# Mutating a nanobody against an ABC-type polar-amino-acid transporter

The target is an ABC-type polar-amino-acid transporter, or one domain of it: MTNELSPQYANELPMVVAKNVHKSFGHNEVLKGIDMEVPRGSVVSLLGASGSGKSTFLRCINSLEKIDGGRIWIDGELVGYKEKNGKLHDMTEAEITKQRIRTGMVFQQFNLFAHMTVLENIIEAPINVLGRTRKEAITRARELLERVGLASHHGHYPMQLSGGQQQRVAIARALAMDPEIMLFDEPTSALDPELVGEVLDVMRGLADSGMTMIVVTHEIGFAREVCDQVAFLHDGQVVEQGKPVDVIGNPQHERTQSFLSKVL

The starting nanobody, numbered sequentially like the target: QVKLQESGGGLVQPGESLTLSCAVSVRGFSLHTMGWYRQAPGKQREMVASIDPDGNINYLDSVKGRFTVSRDNTKNTVKLQMNSLKPEDTAIYYCNAYNPLLGPRHQYWGQGTQVTVSS

Every structure and binding outcome here is a computed prediction, not a laboratory measurement.

## Round 1: asparagine 99 to leucine, leucine 102 to phenylalanine, glycine 103 to aspartate

Q: In the binder's CDR3 loop, Asn99 hydrogen-bonds to the target's Ser209 backbone, Leu102 rests against Ser209, Gly210 and Met211, and Gly103 grazes Arg140 and Asp178. Do these mutations improve the fit?

A: No, predicted binding worsens, and the starting design remains the baseline. The variant cannot be placed reliably. A lost hydrogen bond, extra bulk or an acid near the target's Asp178 could each contribute.

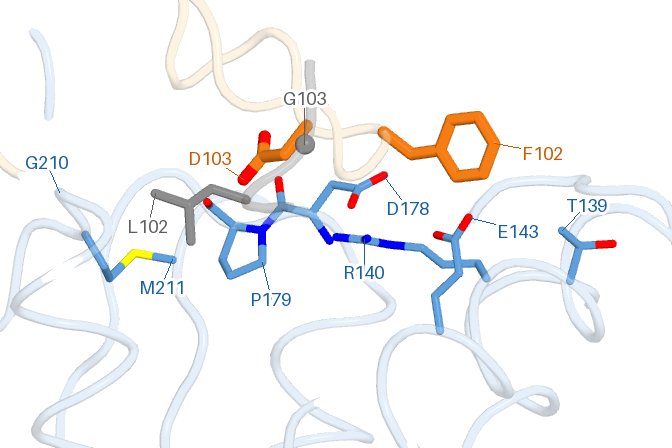
Leucine 102 to phenylalanine and glycine 103 to aspartate, overlaid on the earlier pose near target Arg140, Asp178 and Met211, with old side chains gray, new ones orange and target residues blue. Each close-up shows one of several predicted models, with close polar atoms joined by dashes; a bond that most other predictions lack is treated as absent in the text.

## Round 2: histidine 32 to tyrosine, asparagine 99 to serine, leucine 101 to phenylalanine

Q: His32 in CDR1 skims the target's Ser209, whose backbone Asn99 bonds to. Leu101 in CDR3 lies against target Arg147, its backbone hydrogen-bonded to Arg140. What effect is expected?

A: Binding is expected to strengthen, and this becomes the baseline. Tyr32 hydrogen-bonds to the backbone of target Ser209 and Gly210, while Ser99 only brushes Ser209. Phe101 keeps the old contacts and adds the target's Leu144, Leu175 and Leu206. Filling that hydrophobic pocket and gaining backbone bonds plausibly both help, though their shares cannot be separated.

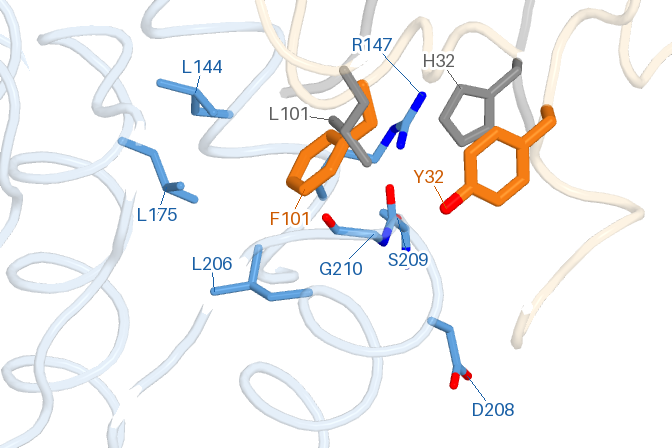
Leucine 101 to phenylalanine and histidine 32 to tyrosine, with target Leu144, Leu175, Leu206 and Ser209.

## Round 3: arginine 27 to asparagine, leucine 31 to tryptophan, tyrosine 32 to asparagine

Q: In CDR1, Arg27 now forms a salt bridge with the target's Asp208, Leu31 leans on that aspartate, and Tyr32 bonds to Ser209 and Gly210. Do these mutations reduce affinity?

A: Yes, predicted affinity falls sharply, so the baseline stays. No dependable pose emerges. Removing a charge pair and shortening residue 32 may loosen CDR1, and the tryptophan may crowd it.

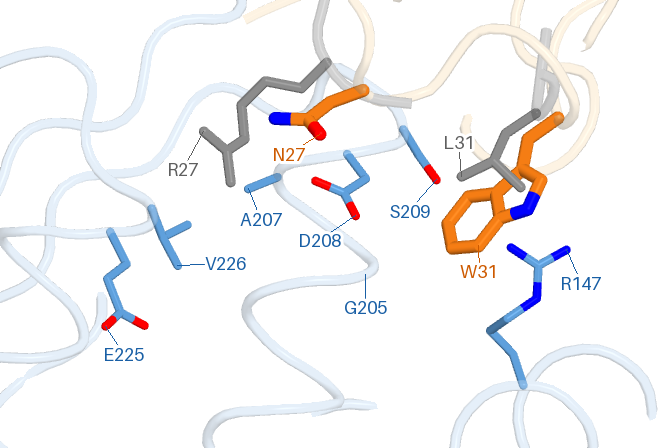
Arginine 27 to asparagine and leucine 31 to tryptophan, near target Ala207, Asp208 and Ser209.

## Round 4: arginine 27 to tyrosine, tyrosine 32 to serine, phenylalanine 101 to leucine

Q: The binder's Arg27 pairs with target Asp208, Tyr32 holds the Ser209–Gly210 backbone, and Phe101 sits among the target's leucines. How do these mutations change affinity?

A: They probably lower it greatly and are discarded. The modelled placement is uncertain. Serine keeps a hydroxyl but lacks tyrosine's reach, and the salt bridge goes too. Leucine at 101 was compatible with the starting pose, so it is unlikely to be the whole explanation.

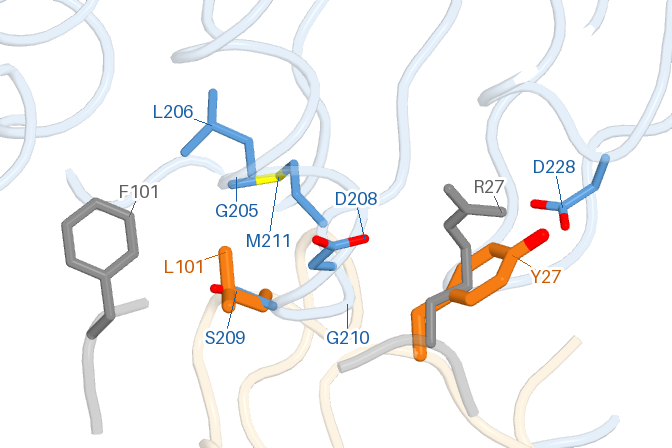
Arginine 27 to tyrosine and phenylalanine 101 to leucine, overlaid on the earlier pose near target Leu206, Asp208 and Asp228.

## Round 5: tyrosine 32 to leucine, leucine 102 to isoleucine, arginine 105 to serine

Q: Tyr32 bonds to the target's Ser209 and Gly210, Leu102 covers Ser209 through Met211, and CDR3's Arg105 forms a salt bridge with target Glu180. What do these mutations do to binding?

A: They impair predicted binding, and the baseline holds. Ile102 keeps leucine's contacts, and Ser105 swaps the salt bridge for hydrogen bonds to target Asp178. Leu32 hardly reaches Ser209. The binder's Gln1 gains a backbone bond to target Gly41, but this apparently cannot offset the lost tyrosine bonds and charge pair.

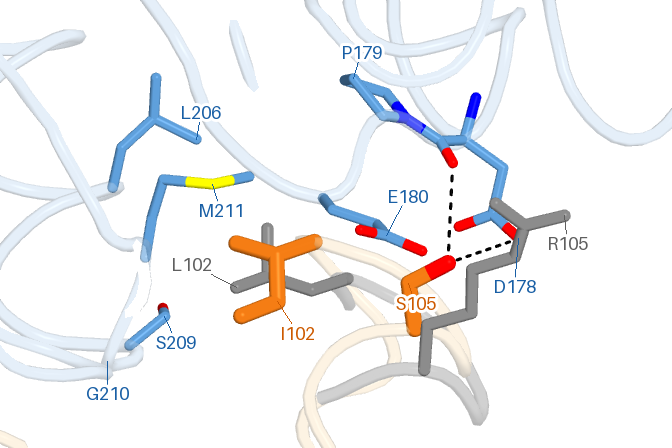
Leucine 102 to isoleucine and arginine 105 to serine, with target Asp178, Glu180 and Met211.

## Round 6: methionine 34 to leucine, serine 99 to leucine, phenylalanine 101 to leucine

Q: Met34 in CDR1 has no lasting target contact, Ser99 brushes the target's Ser209, and Phe101 fills the leucine-lined pocket. What is the net effect?

A: A large predicted loss, with no trustworthy pose, so nothing carries forward. Leucine probably fills the pocket less fully. Leu99 also featured in round 1, hinting that a greasy side chain suits the spot beside target Ser209 poorly.

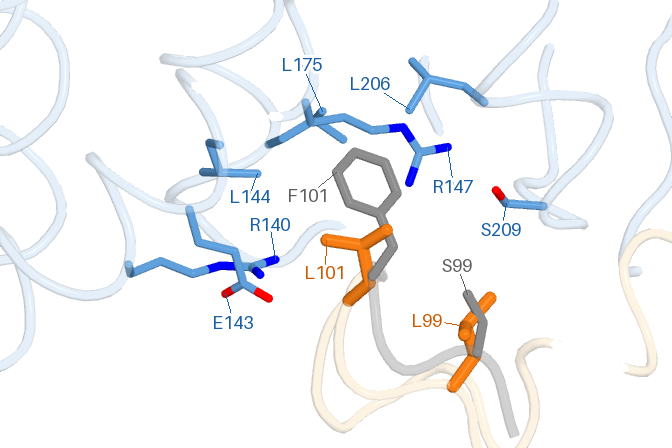
Phenylalanine 101 to leucine and serine 99 to leucine, near target Leu144, Leu175, Leu206 and Ser209.

## Round 7: tyrosine 108 to phenylalanine

Q: Tyr108 in CDR3 hydrogen-bonds to the backbone of the target's Gly210. Does removing its hydroxyl improve complementarity?

A: Yes, predicted binding improves greatly, giving a new baseline. Phe108 nestles against target Arg40, Gly41 and Gly210, and this lone mutation earns the credit. Without a hydroxyl to accommodate, the ring may settle more snugly. A hydrogen bond is not always worth keeping.

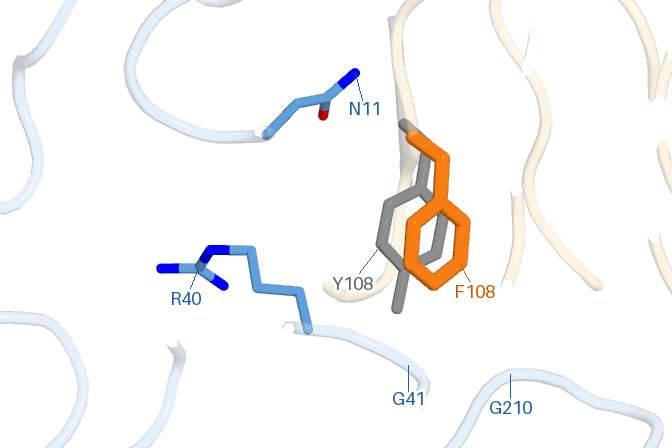
Tyrosine 108 to phenylalanine, with target Arg40, Gly41 and Gly210.

## Round 8: tyrosine 32 to aspartate, serine 99 to threonine, phenylalanine 108 to serine

Q: Tyr32 now bonds to the target backbone from Asp208 to Gly210, Ser99 rests on Ser209, and Phe108 lies against Arg40, Gly41 and Gly210. What is the expected effect?

A: Binding is expected to diminish severely, and the baseline is kept. The model finds no convincing placement. Losing both rings probably strips away packing, while the new aspartate may repel the target's Asp208.

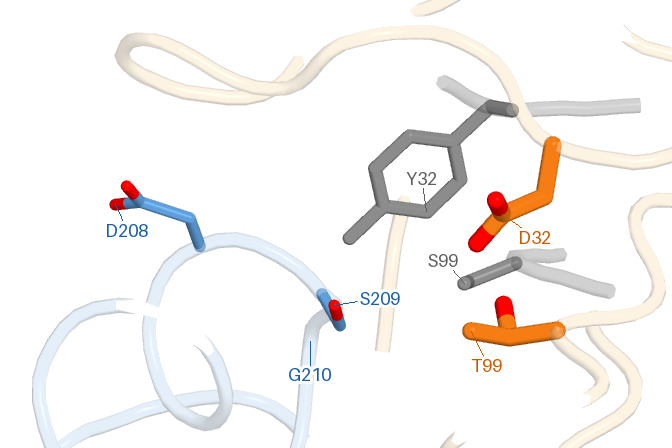
Tyrosine 32 to aspartate and serine 99 to threonine, near target Asp208, Ser209 and Gly210.

## Round 9: glycine 28 to lysine, arginine 105 to lysine, glutamine 107 to serine

Q: Gly28 in CDR1 and Gln107 in CDR3 make no persistent contact, while Arg105 now hydrogen-bonds to the target's Asp178 backbone. Do these mutations reduce affinity?

A: No, predicted affinity rises, and all three enter the baseline. Lys28 lies against target Asp208, Lys105 keeps the backbone bond and adds packing on Glu180, and Ser107 stays clear. The binder's Arg27 loses its salt bridge to Asp208 but meets Ala207. Lysines probably suit these acidic surroundings, although no single mutation can be credited.

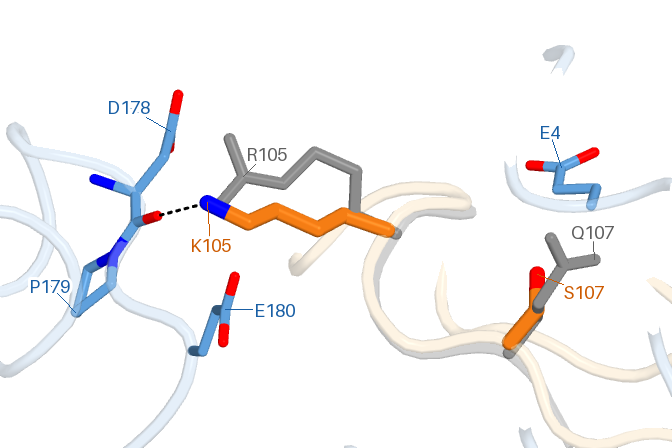
Arginine 105 to lysine and glutamine 107 to serine, with target Asp178, Pro179 and Glu180.

## Round 10: isoleucine 57 to threonine

Q: Ile57 in CDR2 has no regular contact with the target. How does threonine change affinity?

A: It probably leaves affinity about the same, so the baseline retains isoleucine. Thr57 also stays off the target, which likely explains why its polarity matters little.

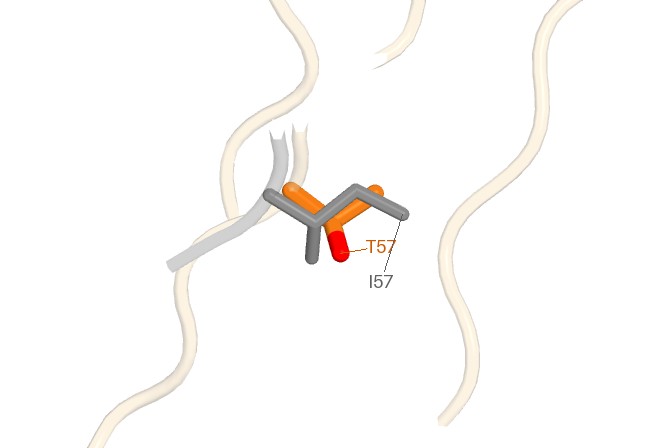
Isoleucine 57 to threonine, with no target residue near enough to draw.

## Round 11: tyrosine 32 to tryptophan, phenylalanine 101 to asparagine, leucine 102 to serine

Q: Tyr32 bonds to the target's Asp208–Gly210 backbone, Phe101 contacts Leu144, Arg147 and Leu175, and Leu102 covers Ser209 through Met211. What do these mutations do?

A: They badly impair predicted binding and are dropped. No reliable pose is found. Small polar residues at CDR3's tip presumably forfeit hydrophobic packing, and tryptophan lacks tyrosine's hydroxyl.

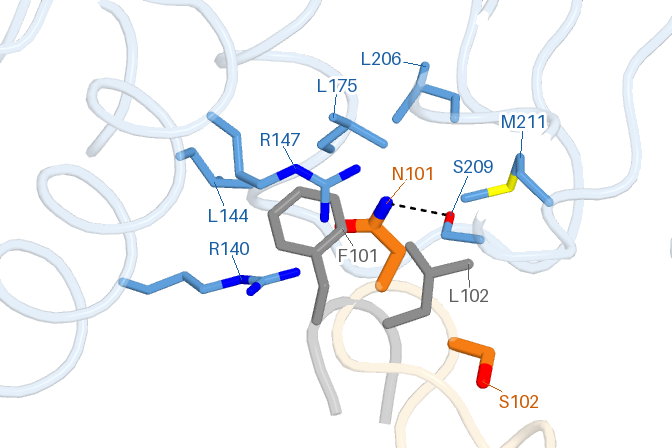
Phenylalanine 101 to asparagine and leucine 102 to serine, near target Leu144, Leu175 and Met211.

## Round 12: phenylalanine 101 to tyrosine

Q: Phe101 sits against the target's Leu144, Arg147 and Leu175, with a backbone bond to Arg140. What is the net effect of adding a hydroxyl?

A: A large net loss in predicted binding, so phenylalanine stays. The pose shifts. Tyr101 keeps target Arg140 and Arg147 but leaves Leu144 and Leu175 for Gly205, Leu206 and Ser209. The binder's Asp54 gains a salt bridge to target Arg147, yet Arg27 and Tyr32 lose backbone bonds to target Val226 and Asp208, respectively. The pocket likely cannot accommodate a buried hydroxyl.

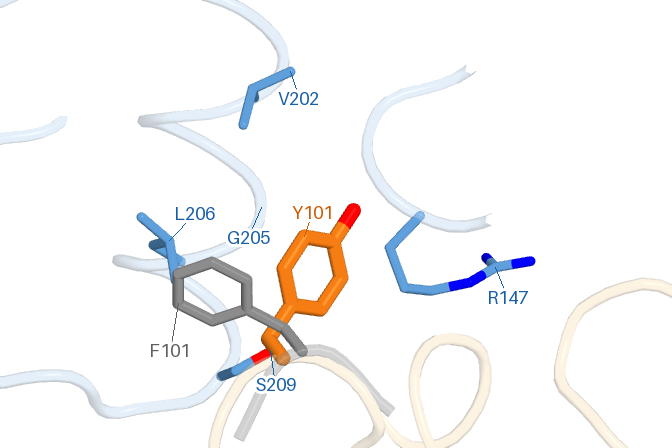
Phenylalanine 101 to tyrosine, with the old binder overlaid on the new pose near target Arg147, Gly205 and Leu206.

## Round 13: tyrosine 32 to isoleucine, phenylalanine 101 to asparagine, phenylalanine 108 to tryptophan

Q: Tyr32 holds the target's Asp208–Gly210 backbone, Phe101 occupies the pocket, and Phe108 meets Arg40, Gly41 and Gly210. Do these mutations improve complementarity?

A: No, predicted binding worsens greatly, and the baseline stands. Ile32 scarcely contacts target Ser209, Asn101 engages Arg147 but not the leucines, and Trp108 retains only Gly210. New backbone bonds from the binder's Arg27 and Ser99 apparently cannot compensate for thinner contact at all three sites.

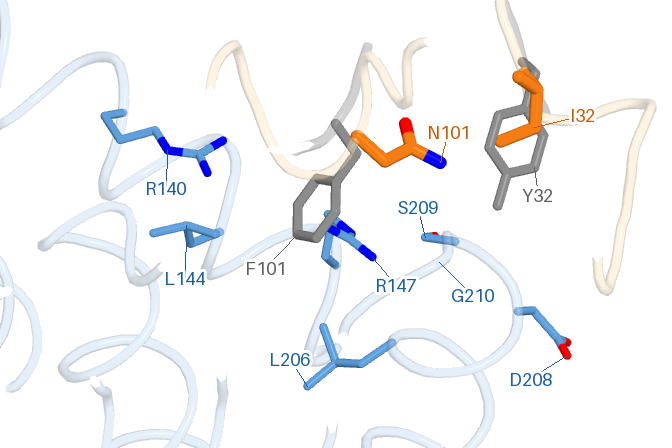
Phenylalanine 101 to asparagine and tyrosine 32 to isoleucine, with target Leu144, Arg147 and Ser209.

## Round 14: lysine 105 to histidine

Q: Lys105 bonds to the target's Asp178 backbone and lies along Glu180. What effect is expected from histidine?

A: Essentially none is expected, and the baseline keeps lysine. His105 gives up those contacts and only grazes target Leu5. The lysine's contacts therefore seem to contribute little, perhaps because they are exposed to water.

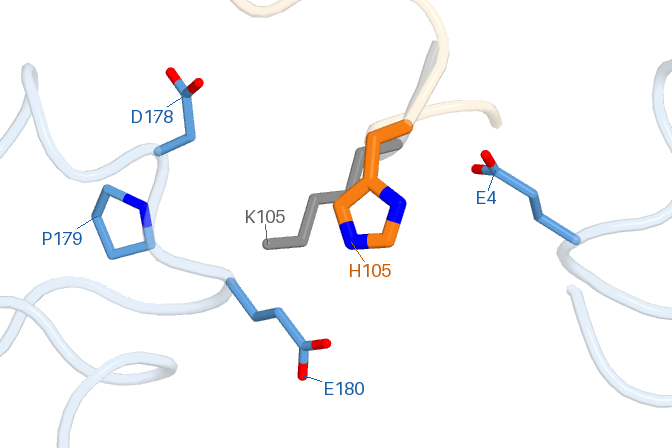
Lysine 105 to histidine, near target Asp178, Pro179 and Glu180.

## Round 15: leucine 31 to lysine

Q: Leu31 in CDR1 leans on the target's Asp208. Does lysine reduce affinity?

A: Yes, predicted affinity decreases, so leucine stays. Lys31 makes no sustained contact despite the nearby acid. The flexible, charged chain may prefer water, giving up leucine's packing for nothing.

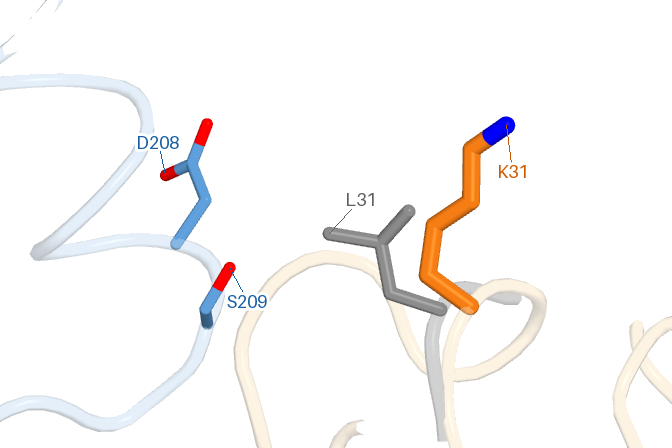
Leucine 31 to lysine, near target Asp208 and Ser209.

## The best design

The best design is the round 9 baseline, carrying the mutations from rounds 2, 7 and 9: QVKLQESGGGLVQPGESLTLSCAVSVRKFSLYTMGWYRQAPGKQREMVASIDPDGNINYLDSVKGRFTVSRDNTKNTVKLQMNSLKPEDTAIYYCNAYSPFLGPKHSFWGQGTQVTVSS

It is predicted to bind far better than the start, with a confidently modelled interface.

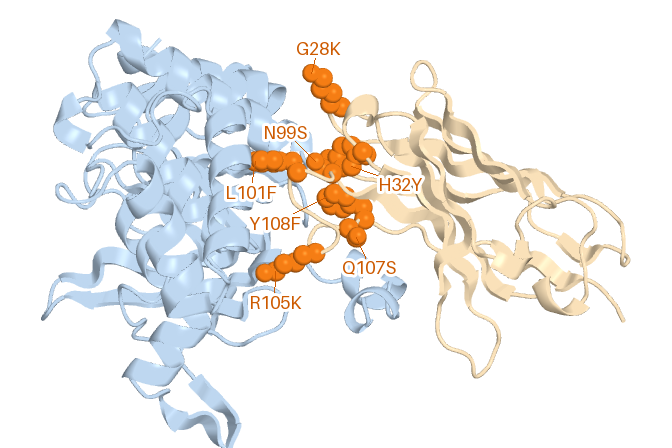
The final complex, target pale blue and binder pale orange, with side chains that differ from the start as orange spheres.

## What this target wants

The predictions favor phenylalanine at binder position 101, in the pocket formed by target Leu144, Arg147 and Leu175, and at 108, against target Arg40, Gly41 and Gly210. Single mutations show that tyrosine fares much worse at either.

At binder position 32 they favor tyrosine, bonding to the target's Asp208–Gly210 backbone. Every replacement fared worse, though always alongside other mutations. Around that same stretch, the best design has Leu31 and Leu102 for packing, a small polar Ser99, and Lys28 beside the target's Asp208. Its Arg27 forms a salt bridge with target Asp228. Further support, not probed by mutation, comes from His106 against target Pro179 through Glu180 and Met211, and from the framework's Arg45, Tyr94 and Trp109 on target Pro7.

Binder positions 57 and 105 appear more forgiving. The predictions argue against lysine at 31 and, less directly, against leucine at 99 or small polar residues in place of the interface's aromatic rings.